# Nanobody replacements against a bacterial YjzC family protein

The nanobody covered a surface made mostly of loops on a bacterial YjzC family protein. The site took in the target's N-terminal stretch, a neighbouring hydrophobic patch and exposed arginines. All structures and binding effects described here were computed predictions, not measurements.

Target sequence: MPVFQKEKTMASKPVFRPGQEAPRSGQWEQIGPRGGRTGNERTVTRGEPLPPTPRPGMGYILVDPTKHGGRSK

Starting nanobody, numbered sequentially along the chain: QVQLVESGGGSVQAGGSLRLSCAASGNISRISIVGWFRQAPGKEREGVAALDTILGDTYYADSVKGRFTVSLDNAKNTVYLQMNSLKPEDTALYYCAAIDDPDAIVSADPSAYDYWGQGTQVTVSA

Structure prediction before any mutation:
Amino acid sequence: MPVFQKEKTMASKPVFRPGQEAPRSGQWEQIGPRGGRTGNERTVTRGEPLPPTPRPGMGYILVDPTKHGGRSK
Amino acid sequence: QVQLVESGGGSVQAGGSLRLSCAASGNISRISIVGWFRQAPGKEREGVAALDTILGDTYYADSVKGRFTVSLDNAKNTVYLQMNSLKPEDTALYYCAAIDDPDAIVSADPSAYDYWGQGTQVTVSA
Repeated sequence: MPVFQKEKTMASKPVFRPGQEAPRSGQWEQIGPRGGRTGNERTVTRGEPLPPTPRPGMGYILVDPTKHGGRSK
Repeated sequence: QVQLVESGGGSVQAGGSLRLSCAASGNISRISIVGWFRQAPGKEREGVAALDTILGDTYYADSVKGRFTVSLDNAKNTVYLQMNSLKPEDTALYYCAAIDDPDAIVSADPSAYDYWGQGTQVTVSA
């Protein structure tokens, strides 16, 4: 049976916008308008909107999920 | 319901490159895992690469590691498979697939995937 080998996380993690429902619970880090890491993390539960940011154009990346990986179905 | 549409297949000589696209549409809010699979004539469908679209983690089969790269354009809801240094043994029908579970973990088992594209043919000549 073939298996996957995990690589390191992509250099450019997917970015989510304030107000968007968080697709996973965890620590979400605020990202500057040009992708700069701020180090400011917010705990957000899945389904909660990602919090407002202090400046327009900022977003969030997931840096620390609080659950083990999901179950298949 | 989710629709997946692959594109970018074609014919190329060994050593060449192709980039496949997997455009997702519909109710994609629950989709976290997108995988690429391939099936060569007379063989079973096998996992090639996968992406956790939330964490950004990428995964590869040993046979393609170092040659293929999966990536995501979140604005276009499109996952790409960049295939470099192609070999004749990469010839296959390539599919993208997705798991309808926001808590899913990556799997190389095709039976874990809920939605499938119709496939795009890749042919690599010697």

Initially, CDR2 and the adjoining framework ran along the target's N-terminal stretch, making backbone hydrogen bonds. Binder D52 and D57 formed salt bridges with target R24 and K6, respectively, while CDR3 reached target F4 and R46. Each mutant was built on and compared with the reference, the best design up to that point.

## 1. D52→W/Y59→W/S107→W/A112→E

In the D52→W/Y59→W/S107→W/A112→E mutant, predicted recognition of the target was far poorer than in the starting design. The complex could not be modelled reliably. Losing the salt bridge from D52 to target R24, or crowding the site of Y59 beside target F4, Q5 and K6, may have contributed.

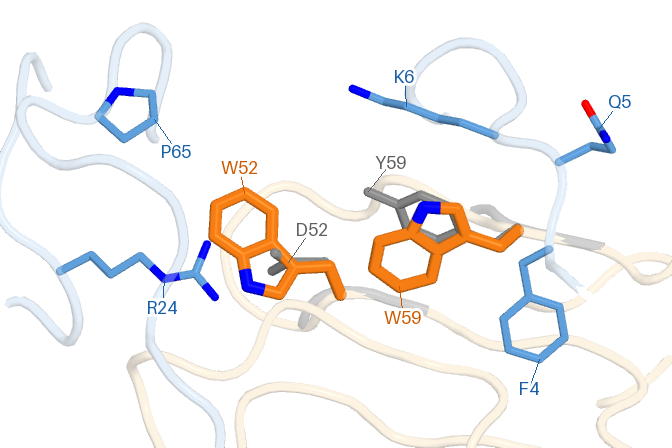
Y59→W and D52→W overlaid on the earlier pose, with old side chains gray, new ones orange and target F4, Q5, K6, R24 and P65 blue. Only one of the repeated predictions is pictured each time, with dashes for its possible hydrogen bonds; the text counts only contacts that most of the models share.

## 2. S32→Q/T53→V/I54→V/D109→M

Against the reference, S32→Q/T53→V/I54→V/D109→M was predicted to bind better, and it became the new reference. Where S32 had only grazed target R24, the longer Q32 hydrogen-bonded to that arginine and to the target's P23 backbone. V54 exchanged target F16 for W28 and L62, and M109 reached target P2. These gains apparently outweighed lost polar contacts at binder L55 and K65, though no replacement could be credited individually.

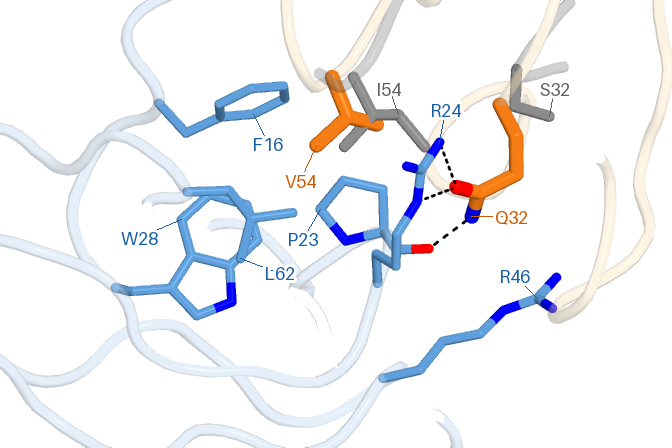
I54→V and S32→Q with target F16, P23, R24, W28 and L62.

## 3. V53→I/L55→E/Y59→D/D100→R

For V53→I/L55→E/Y59→D/D100→R, the predicted outcome was a large loss of affinity. No dependable binding mode emerged. L55 had rested on target L62 and Y59 on target F4, hydrophobic partners that probably suited carboxylates poorly.

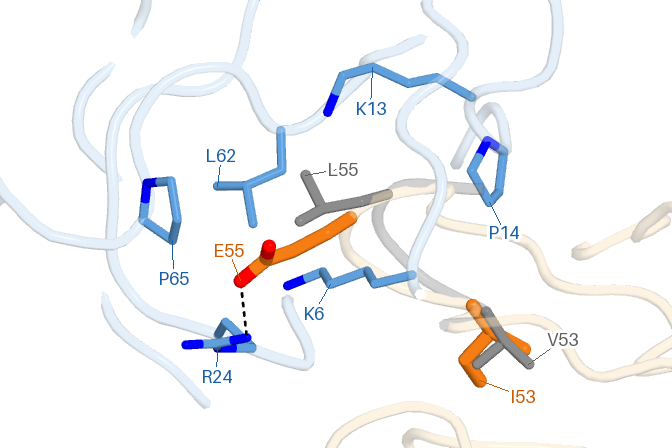
L55→E and V53→I with target P14, L62 and P65.

## 4. A50→L/D100→E/P102→Q

According to the model, A50→L/D100→E/P102→Q left binding about the same, so the reference was kept. L50 and Q102 preserved the packing on target F4 and R46, respectively. Backbone hydrogen bonds appeared at binder positions 58 and 100 while one vanished at Y60, in what seemed an even trade overall.

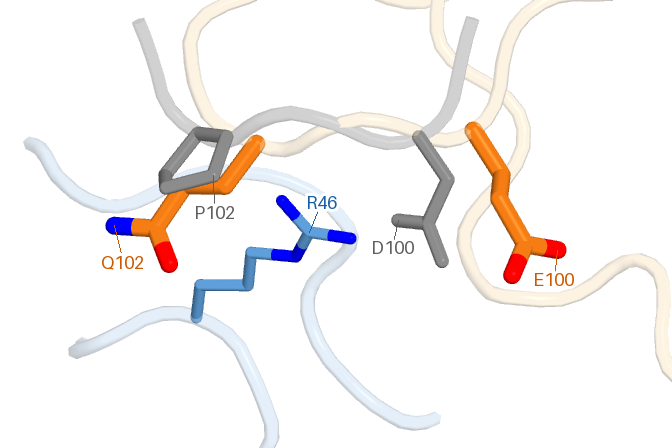
P102→Q and D100→E beside target R46.

## 5. R30→I

In the R30→I mutant, predicted recognition improved, and the replacement was carried forward. Binder R30 in CDR1 had placed a positive charge near target R46, whereas isoleucine only brushed that residue. Relief of repulsion was the likely benefit, and the binder's D100 backbone also gained a hydrogen bond to the same arginine.

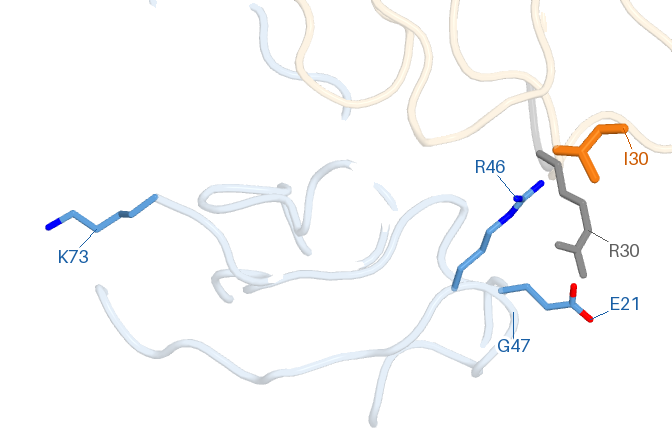
R30→I with target E21, R46 and G47.

## 6. I30→R/Q32→G/V54→L

Compared with the reference, I30→R/Q32→G/V54→L was computed to bind worse. The positive charge returned beside target R46, and glycine gave up the hydrogen bonds to target P23 and R24. L54 touched target F16 instead of W28. Any of these could have contributed.

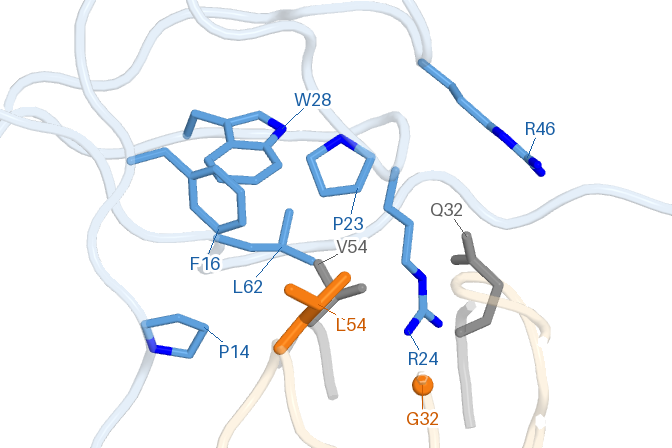
V54→L and Q32→G with target F16, P23, R24 and W28.

## 7. V54→I/L55→Y/P102→W

The prediction for V54→I/L55→Y/P102→W was a large loss of affinity. The nanobody could not be placed with confidence. All three replacements added bulk where the reference already lay against the target, at the patch around its L62 and at its R46, so crowding was plausible.

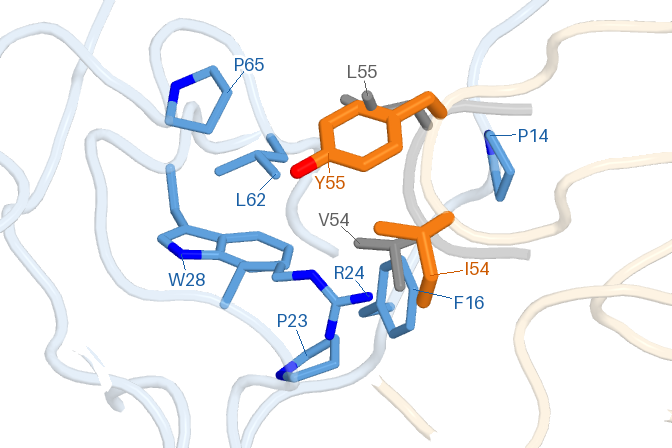
V54→I and L55→Y with target P23, W28, L62 and P65.

## 8. T58→K/I105→P/A112→K

In the model, T58→K/I105→P/A112→K increased binding, and this mutant became the reference. K58 kept the backbone pairing with target E7 and now lay against that residue, where a positive charge should be welcome. The binder's I30 backbone gained a hydrogen bond to target R46. P105 and K112 made no lasting contact, but indirect effects through CDR3 could not be excluded.

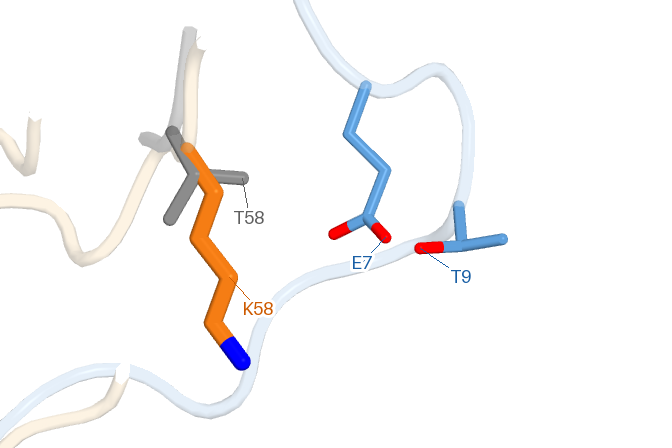
T58→K with target E7 and T9.

## 9. Q32→L

In the Q32→L mutant, predicted recognition was far poorer than in the reference. Leucine lay against target P23 and R24 but could not reproduce the hydrogen bonds of the glutamine amide. This lone replacement suggested that hydrophobic contact was no substitute for those bonds.

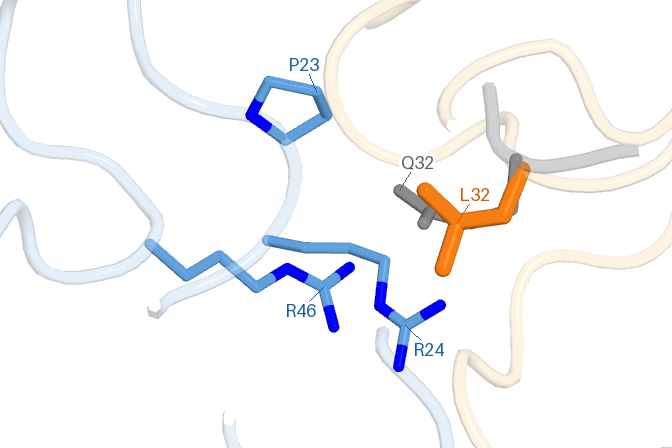
Q32→L with target P23, R24 and R46.

## 10. I31→V/V53→L/V54→I/P102→R

Set against the reference, I31→V/V53→L/V54→I/P102→R had far worse predicted binding. No convincing complex formed, leaving the cause uncertain. Arginine at binder position 102 may have repelled target R46, on which the proline had rested, and I54 may have fitted the hydrophobic patch less well.

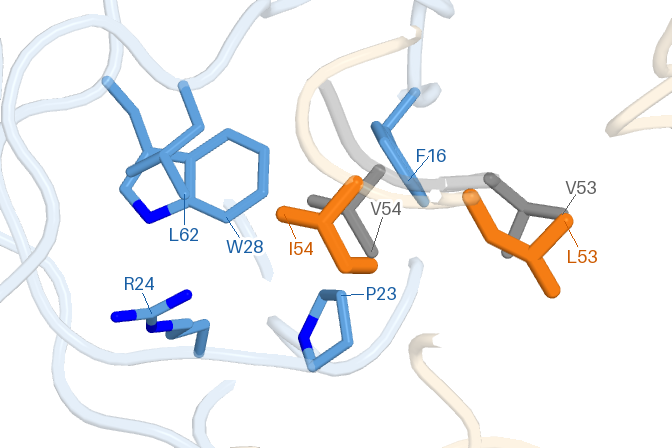
V54→I and V53→L with target F16, P23, W28 and L62.

## 11. S29→Y/G56→L/S107→Y

For S29→Y/G56→L/S107→Y, the computed outcome was a steep drop in affinity. Neither tyrosine made substantial contact. L56 settled on target P14, while framework L72 lost that proline and framework N74 lost its bond to the target's V15 backbone. The added side chain may have wedged this loop away.

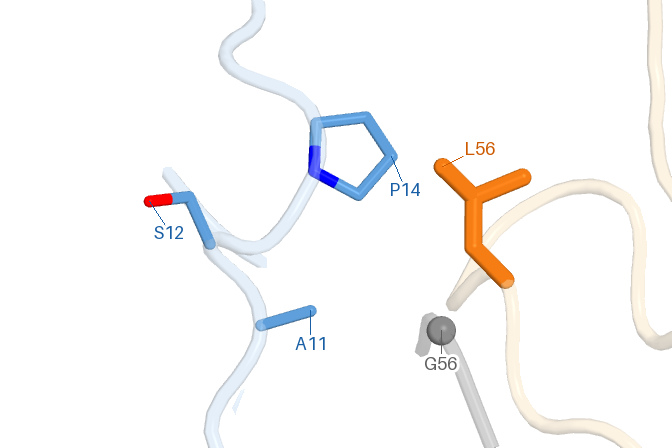
G56→L with target A11, S12 and P14.

## 12. Y59→I

According to the model, Y59→I greatly decreased binding. This replacement alone left the nanobody without a reliable placement. The tyrosine had lain against target F4 and K6, and a shorter, branched side chain presumably could not supply its broad aromatic face.

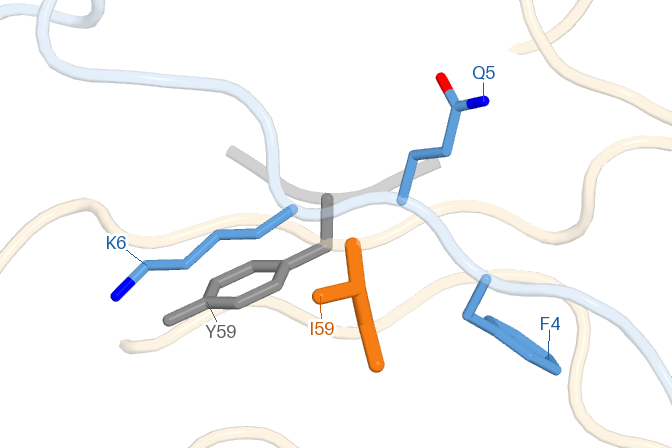
Y59→I with target F4, Q5 and K6.

## 13. Y59→L/D100→Q/A108→L

With Y59→L/D100→Q/A108→L, predicted recognition was far poorer. The binding geometry was again unresolved. Removing the ring at binder position 59 might have sufficed, although leucine also enlarged A108, which had nestled against target P2, V3 and F4.

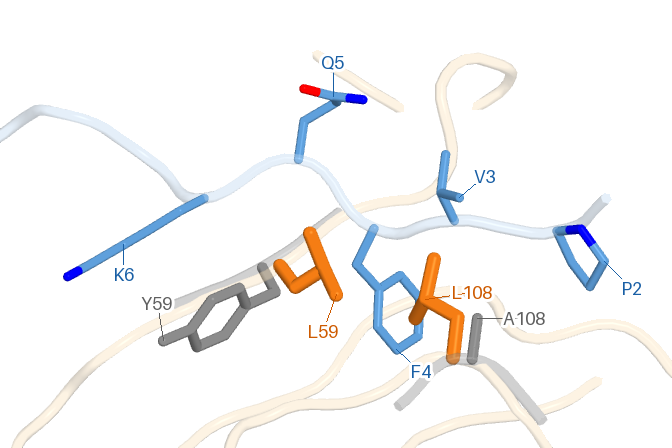
A108→L and Y59→L overlaid on the earlier pose, with target P2 through K6.

## 14. Q32→N/K58→T/K112→A

Relative to the reference, Q32→N/K58→T/K112→A was predicted to bind far worse. N32 still hydrogen-bonded to target P23 and R24, but T58 lost the packing on target E7, and binder I30 lost its bond to target R46. These modest changes did not fully explain the size of the drop.

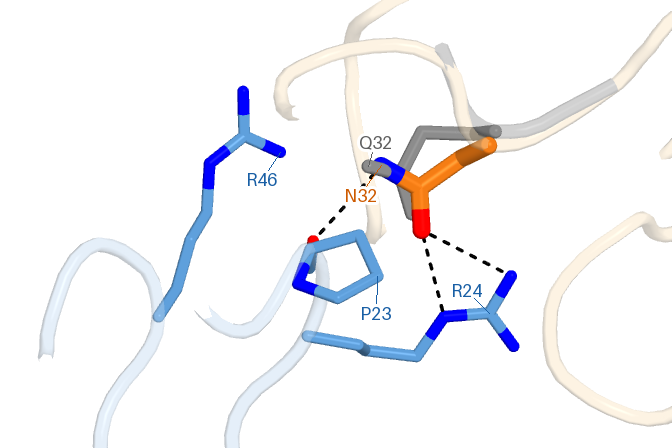
Q32→N with target P23, R24 and R46.

## 15. S29→D/A50→W/Y113→F

The predicted outcome of S29→D/A50→W/Y113→F was a large loss of affinity. D29 brought a negative charge near target E21, which serine had only skimmed. W50 still contacted target F4, with far more bulk, while F113 lost a marginal contact there. Repulsion and crowding were both possible causes.

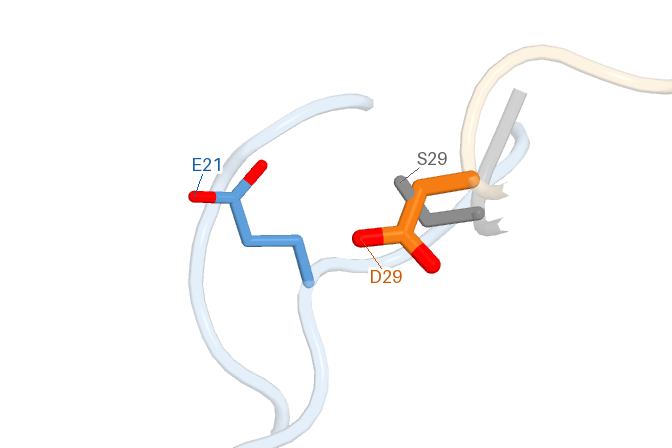
S29→D beside target E21.

## 16. S29→R/Q32→Y/A108→L/Y113→K

As modelled, S29→R/Q32→Y/A108→L/Y113→K sharply decreased binding. There was no trustworthy structure to inspect. Likely liabilities included losing the Q32 amide beside target P23 and R24 and enlarging A108 against the target's N-terminus.

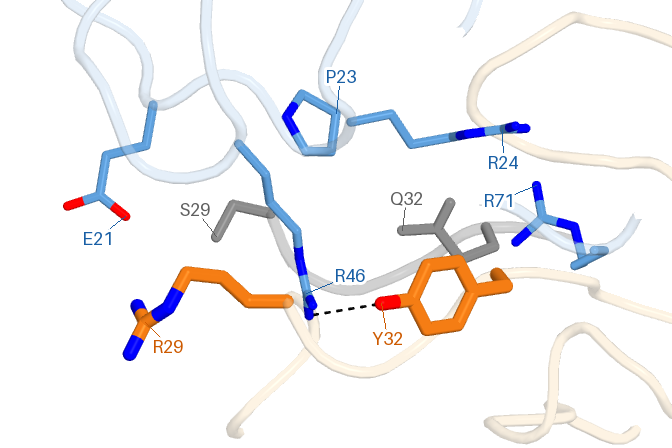
Q32→Y and S29→R with target E21, P23, R24 and R46.

## 17. A50→G/D100→G/A108→V/Y113→L

In the A50→G/D100→G/A108→V/Y113→L mutant, computed recognition was far poorer. G100 kept the backbone bond to target R46, but binder positions 50, 106 and 108 all ceased to pack on target F4. The hydrophobic cradle around that ring appeared to have come apart.

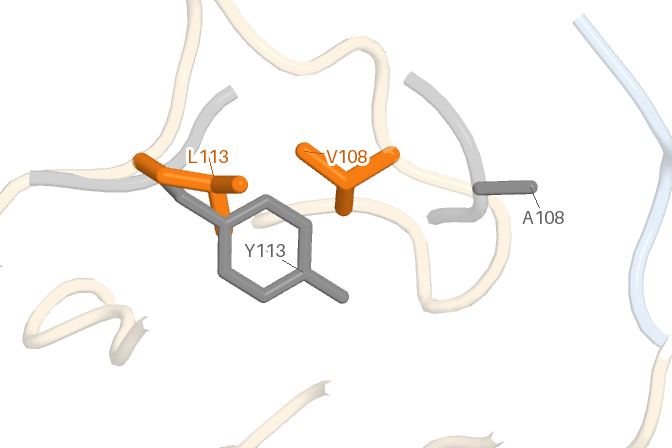
A108→V and Y113→L, with the old binder overlaid on the new pose and no target residue near enough to draw.

## 18. A108→W

Against the reference, the predicted binding of A108→W was far worse. Tryptophan kept contact with target F4 but lost target P2 and V3, and binder A50 and K58 lost their packing too. The large ring probably displaced the N-terminal stretch that alanine had let lie close.

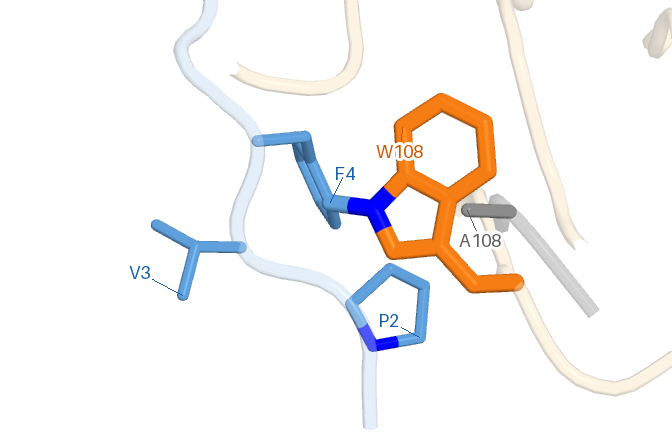
A108→W with target P2, V3 and F4.

## 19. S29→Y

For S29→Y, the prediction was essentially no change in affinity, and the reference stayed. Tyrosine leaned on target E21 and G47, where serine had made little contact, without evident benefit. This suggested that the loss in mutant 11 involved G56→L, S107→Y or both.

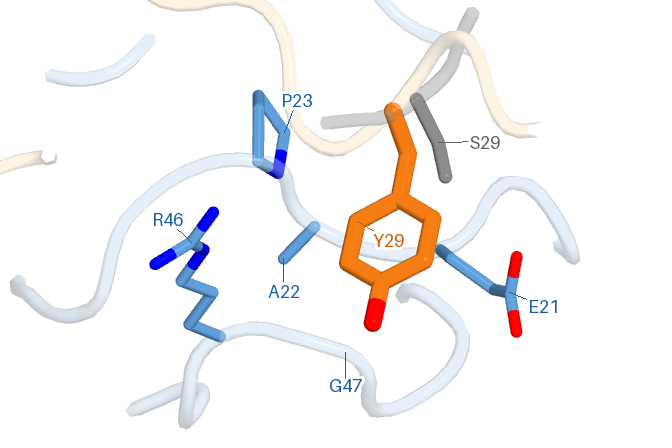
S29→Y with target E21, P23 and G47.

## The resulting design and what the target favored

Mutant 8 was the best overall, with far better predicted binding than the start and a moderately confident interface. It carried R30→I/S32→Q/T53→V/I54→V/T58→K/I105→P/D109→M/A112→K.

Final sequence: QVQLVESGGGSVQAGGSLRLSCAASGNISIIQIVGWFRQAPGKEREGVAALDVVLGDKYYADSVKGRFTVSLDNAKNTVYLQMNSLKPEDTALYYCAAIDDPDAPVSAMPSKYDYWGQGTQVTVSA

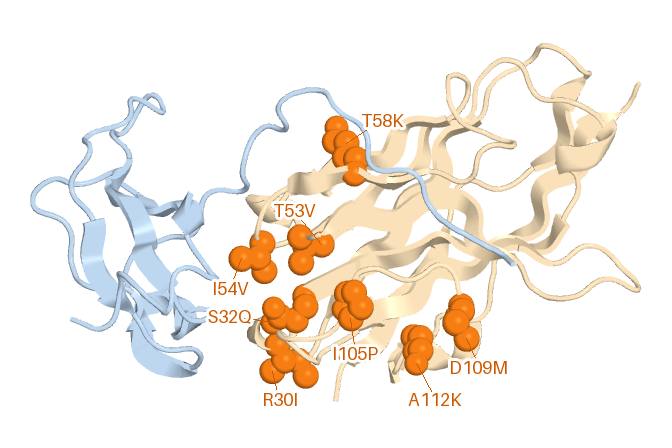
The final complex, with the target pale blue, the binder pale orange and side chains that differ from the start as orange spheres.

The predictions favored a binder that held the target's N-terminal stretch through backbone pairing at K58 and Y60 and a salt bridge from D57. Target F4 was best enclosed by the binder's aromatic Y59, small A108 and nonpolar A50 and V106. Around target P23 and R24, the favored side chains were a hydrogen-bonding glutamine at binder position 32, an aspartate at 52 and a compact valine at 54, with hydrophobic L55 on target L62.

The clearest things to avoid, each shown by a lone replacement, were leucine at binder position 32, isoleucine at 59 and tryptophan at 108, along with arginine at 30 beside target R46. Combined replacements also argued, less firmly, against negative charge at binder positions 29 and 55 and against added bulk at 54 to 56.